# Designing a minibinder for a DUF4298 domain-containing protein

The target is a DUF4298 domain-containing protein from Bacteria candidate phyla.

Target sequence: MHQRQLQKIQKMEAILNEMNQTLEEVNVAFEKRKALRPQIKELLKYYESKARFRDAEASNRGELPEDMPHGVLSEDGAWNAFVCEYQLAKQLQKFTKAVLKR

Starting minibinder: MDEKELREKVKKKIEYIEIAVEMRRDGLVEEPTYRLAIIMLGGFVYRLVRYKGVDIDLVVKLFKEELEKVDDPEVKEAVAKRVEELEKIFR

All structures and outcomes here are computed predictions, not measurements.

## Round 1: L36Y/Y46R

The predicted interface after L36Y/Y46R is far less stable. Both residues sit in binder helix 2, where L36 nestles against target L44, Y47, A78, W79 and F82, while Y46 touches target F53 and hydrogen-bonds to E57. The variant has no reliable bound structure. Tyrosine may crowd the leucine's pocket, but either replacement could be responsible.

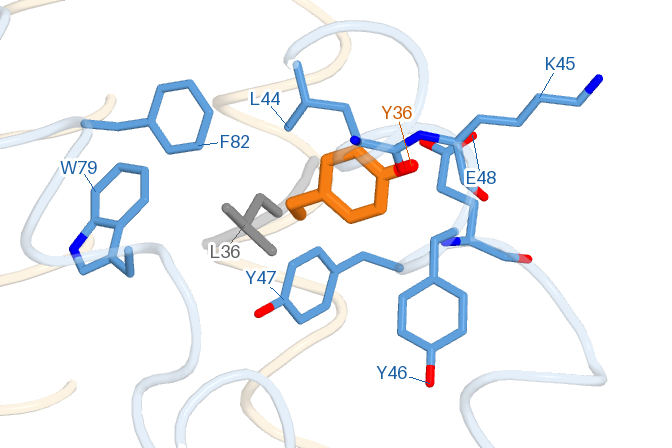
L36Y overlaid on the earlier pose near target L44, Y47, W79 and F82, with the old side chain gray, the new one orange and target residues blue. The close-ups each come from a single predicted structure, whose polar contacts are dashed; the description keeps to bonds found in a majority of the models.

## Round 2: K12L/A37F

K12L/A37F is predicted to make the binder far less sticky. K12, in helix 1, has no steady partner, whereas A37, in helix 2, lies against target W79. The variant cannot be placed with confidence. A phenyl ring may not fit where a methyl group meets the tryptophan.

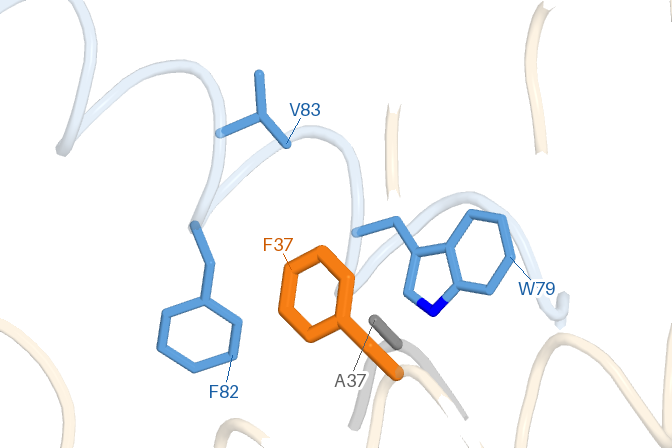
A37F beside target W79, F82 and V83.

## Round 3: R35N/L36Y

The R35N/L36Y variant is expected to engage the target much less strongly than the working design, and its position is unresolved. In helix 2, neutral asparagine cannot keep R35's salt bridge to target E48. L36Y has now fared badly alongside different replacements, which casts suspicion on it without isolating it.

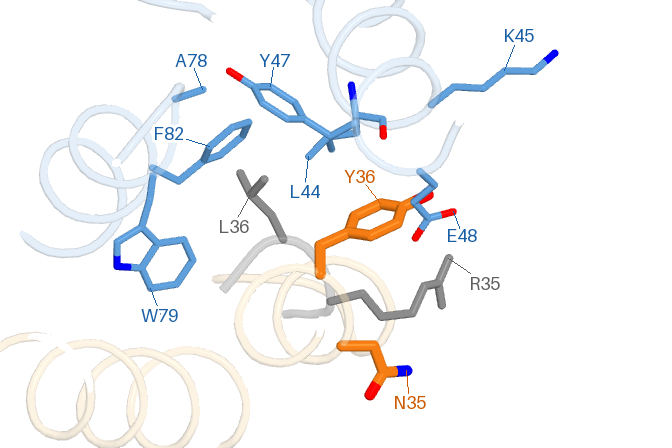
R35N/L36Y overlaid on the earlier pose near target L44, Y47, E48 and W79.

## Round 4: E30K/T33V

The predicted binding of E30K/T33V is judged far worse. E30, in the binder's connecting loop, pairs with target R37, and T33, in helix 2, touches target F82. No dependable complex emerges. Since valine closely matches threonine in shape, the charge reversal beside an arginine is the likelier problem.

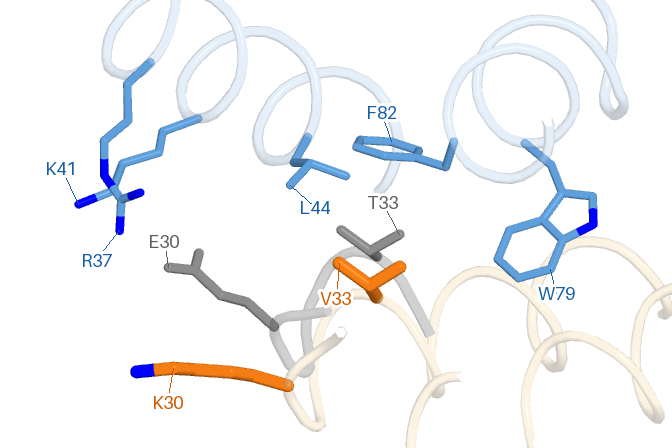
E30K/T33V with target R37, K41, L44 and F82.

## Round 5: A20M/A37L

After A20M/A37L, the modelled interface is much less stable, with no trustworthy binding geometry. Binder A20 in helix 1 and A37 in helix 2 both touch target W79. Their small size probably leaves room for its indole ring, room that larger side chains would fill.

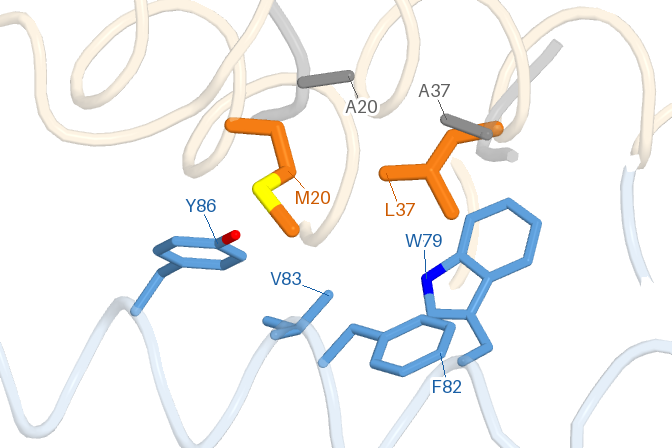
A20M/A37L beside target W79, F82, V83 and Y86.

## Round 6: D26K/L36G

D26K/L36G leaves the binder far less sticky in the prediction, and no clear bound arrangement remains. D26, at the end of helix 1, hydrogen-bonds to target Y86, and lysine cannot accept a hydrogen bond as aspartate does. Glycine removes the binder's L36 side chain and may also loosen helix 2.

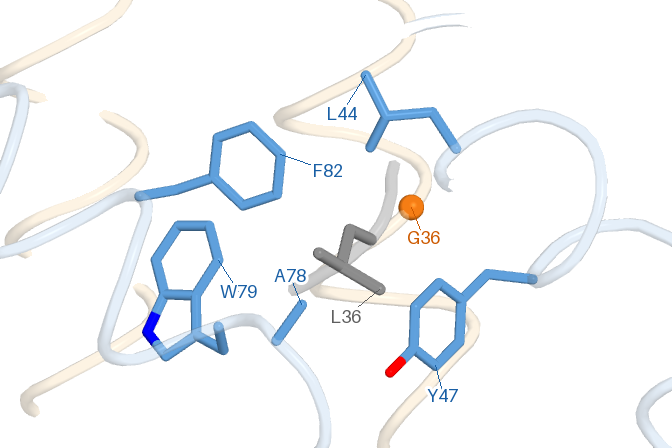
L36G overlaid on the earlier pose near target L44, Y47, A78, W79 and F82.

## Round 7: A20Y/L36I

The A20Y/L36I variant is predicted to engage far more weakly, and its placement is uncertain. Tyrosine adds bulk where binder A20 meets target W79. Isoleucine keeps the size of binder L36 but branches nearer the backbone. Either change could spoil the fit, so this does not establish that the pocket rejects isoleucine.

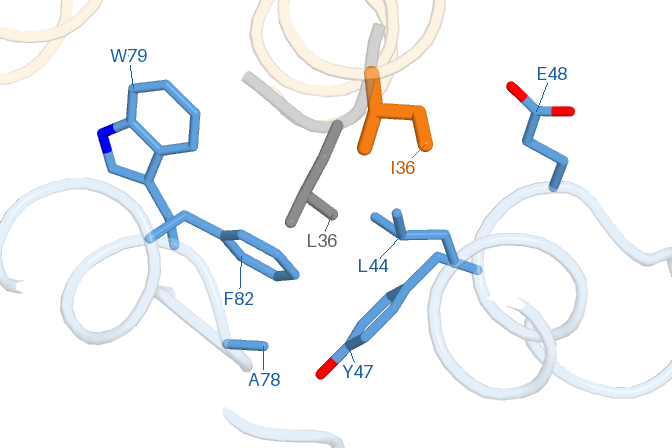
L36I overlaid on the earlier pose near target L44, Y47, W79 and F82.

## Round 8: R35Q/R47S

Computed binding for R35Q/R47S is far worse, again without a credible complex. In helix 2, R35 pairs with target E48 and R47 hydrogen-bonds to target N60. Glutamine lacks the charge and serine the reach. Both changes also make the binder more negative, which may suit the target's acidic patches poorly.

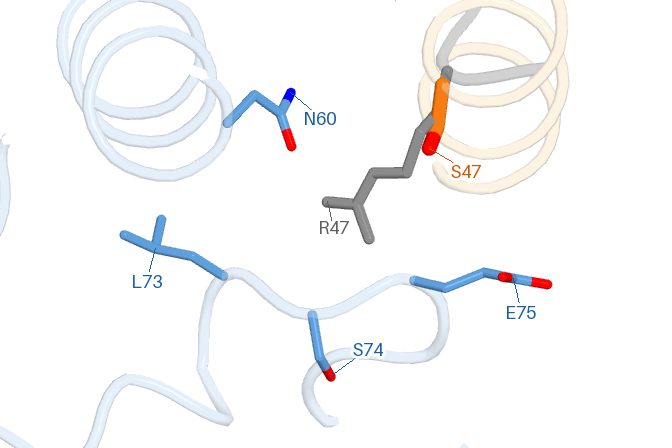
R47S overlaid on the earlier pose near target N60, L73, S74 and E75.

## Round 9: P32L/L36A

The interface after P32L/L36A is predicted to be far less stable. At the start of helix 2, L32 keeps proline's contact with target L44 and adds K41. A36, however, only grazes target L44, giving up the aromatic pocket. Binder M40 gains target W79, while binder Y46 loses target E57. The emptied pocket is the most plausible cause, and the starting sequence remains the working design.

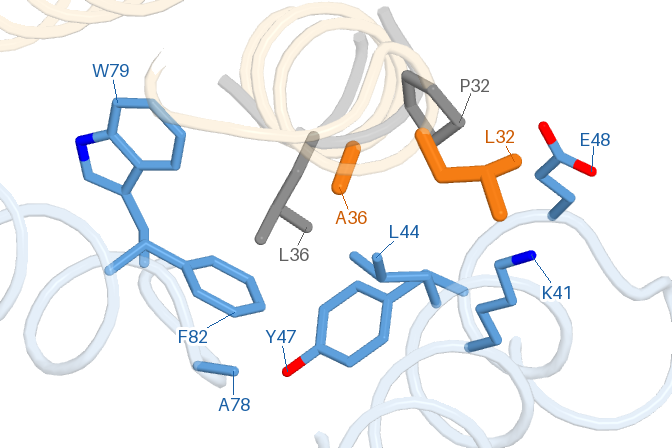
P32L/L36A with target K41, L44, Y47, W79 and F82.

## Round 10: K9R/M40L

K9R/M40L is predicted to make the binder stickier. In helix 1, K9 has no steady partner, but R9 forms a salt bridge with target E75. In helix 2, L40 keeps methionine's contact with target D76 and loses Y47, while binder I19 now meets target W79. Arginine's reach toward the acidic loop may explain the gain, though leucine could contribute. Both replacements enter the working design.

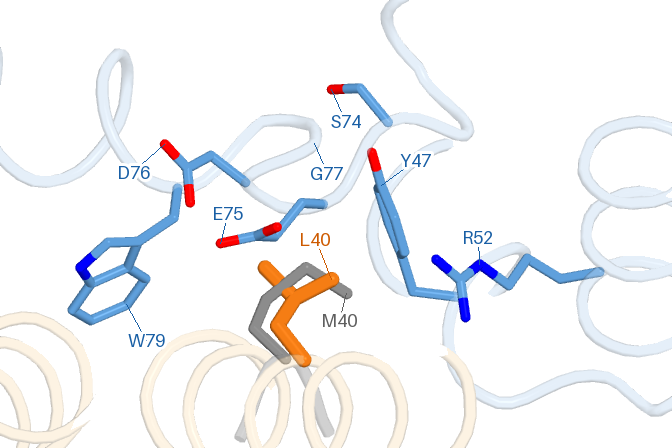
M40L with target Y47, E75, D76 and W79.

## Round 11: I19V/Y51K

The I19V/Y51K variant is expected to engage far less strongly than the new working design. V19, in helix 1, still touches target W79. In helix 2, Y51 lies against target E57 and N60 and hydrogen-bonds to E57, whereas K51 only bonds to the N60 backbone. Binder L40 gains target W79, and binder F44 loses target E75. Tyrosine's ring and hydroxyl seem hard to replace, even with a charge complementary to E57.

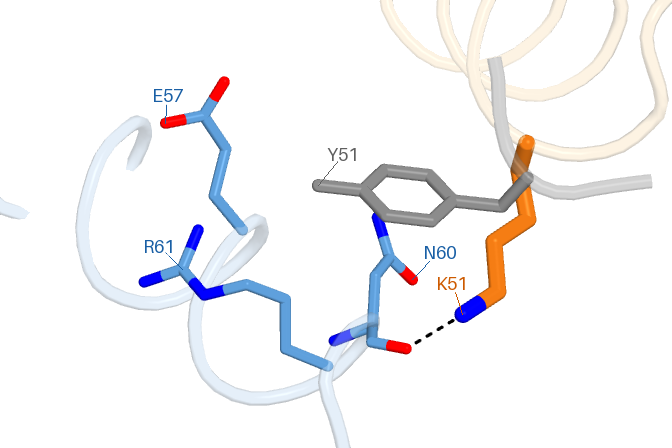
Y51K beside target E57, N60 and R61.

## Round 12: I19Y/D26Q

Predicted binding for I19Y/D26Q is judged far worse, and the binder has no well-defined position. In helix 1, tyrosine may be too bulky where I19 meets target W79. Glutamine can still hydrogen-bond, but its extra length and lost charge may disturb the pairing of binder D26 with target Y86.

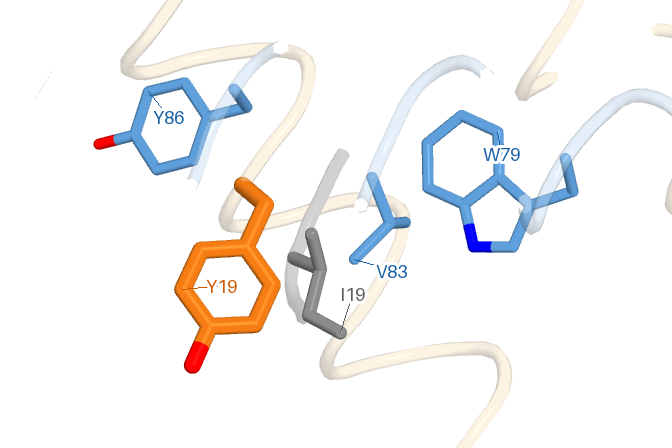
I19Y beside target W79, V83 and Y86.

## Round 13: I39L/Y51N

The modelled interface after I39L/Y51N is less stable. In helix 2, L39 touches target Y47 in place of E48, and N51 scarcely reaches target N60, leaving E57 behind. Binder R47 loses its hydrogen bond to N60 and approaches the like-charged target R52. Binder I19 and Y46 also lose packing against target W79 and E57, respectively. This again suggests that the ring at binder position 51 helps secure this edge.

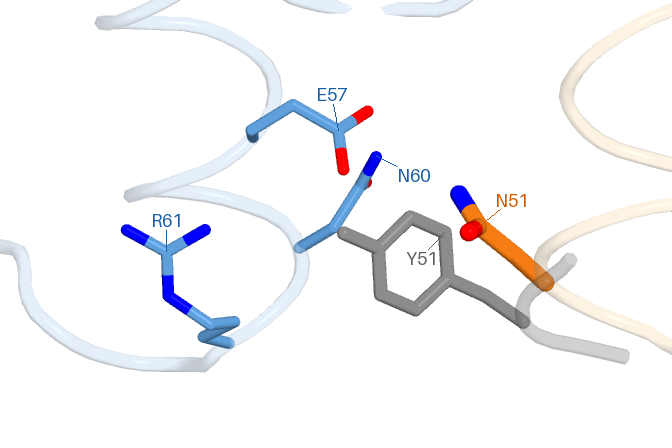
Y51N beside target E57, N60 and R61.

## Round 14: I19S/L40F

I19S/L40F renders the binder far less sticky in the prediction. Small, polar S19 hardly meets target W79. F40 spreads beyond target D76 to Y47, G77 and W79, while binder L36 loses target A78. The ring's wider contact may not make up for the lost isoleucine, or it may itself distort the fit.

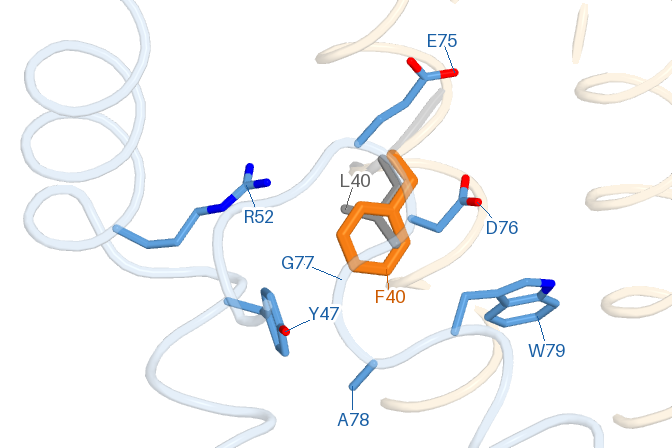
L40F with target Y47, D76, G77 and W79.

## Round 15: P32A/T33I

The P32A/T33I variant is predicted to engage more strongly than the working design. At the start of helix 2, A32 retains target L44, and I33 adds L44 to threonine's contact with F82. Binder E30 pairs with target K41, and binder K13 hydrogen-bonds to the target E75 backbone, although binder L36 loses target L44 and A78. Isoleucine plausibly covers this hydrophobic patch better, but alanine may share the credit. Both are carried forward.

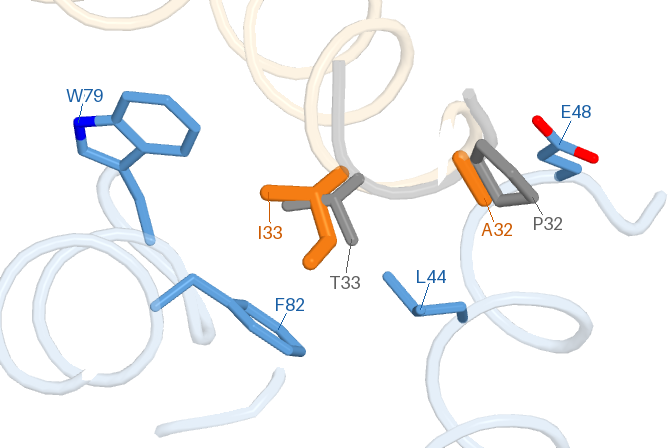
P32A/T33I with target L44, E48, W79 and F82.

## Round 16: R9A/I33M

Computed binding for R9A/I33M is far worse. A9 loses the salt bridge to target E75, and flexible M33 keeps target F82 but not L44. Binder V29 and L40 gain target Y86 and W79, respectively, but binder Y16, A20 and E30 lose their respective packing or pairing with target D76, W79 and K41. The result supports the value of R9 and I33 without separating them.

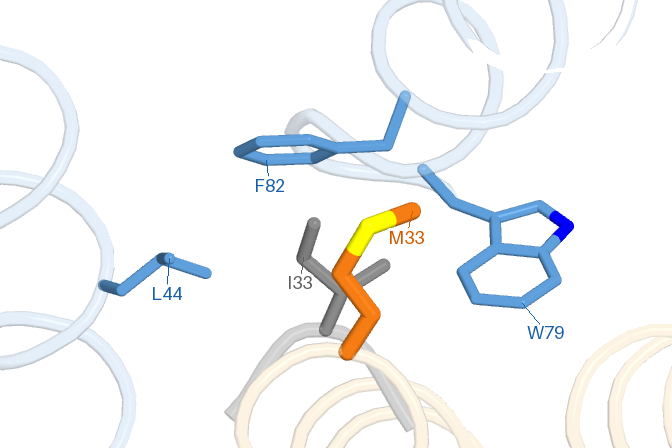
I33M beside target L44, W79 and F82.

## The final design

The best design comes from round 15 and carries K9R/P32A/T33I/M40L. Its interface is confidently modelled, and its predicted binding is far better than that of the start.

Final sequence: MDEKELRERVKKKIEYIEIAVEMRRDGLVEEAIYRLAIILLGGFVYRLVRYKGVDIDLVVKLFKEELEKVDDPEVKEAVAKRVEELEKIFR

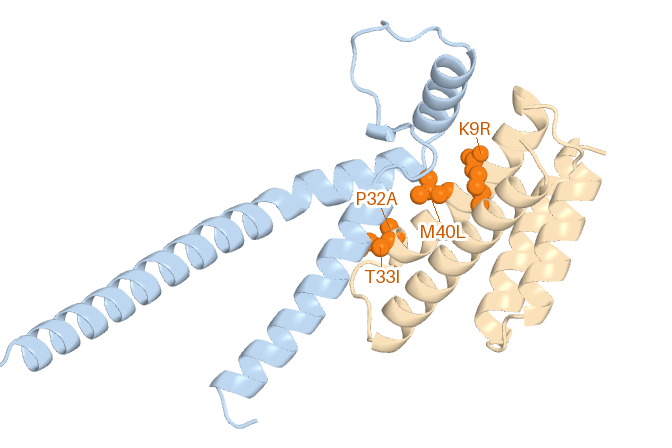
The final complex, with the target pale blue, the binder pale orange and side chains changed from the start as orange spheres.

## What this target wants

The predictions favor a close hydrophobic fit around target W79, with binder Y16, I19, M23 and L36 supplying surface and A20 and A37 staying small. Binder A32 and I33 cover target L44, and I33 and L36 meet F82.

Around this core, they favor complementary charges: binder R9, K12 and K13 facing target E75 and D76, binder R35 facing E48, and binder E22 and E30 facing K90 and K41. Hydrogen bonds hold the edges, from binder E22 and D26 to target Y86, binder R47 to N60 and binder Y51 to E57.

They disfavor bulk at binder positions 20 and 37, replacing I19, L36 or Y51, and removing or reversing paired charges. Every replacement was tried with another, so these preferences are inferences about individual positions.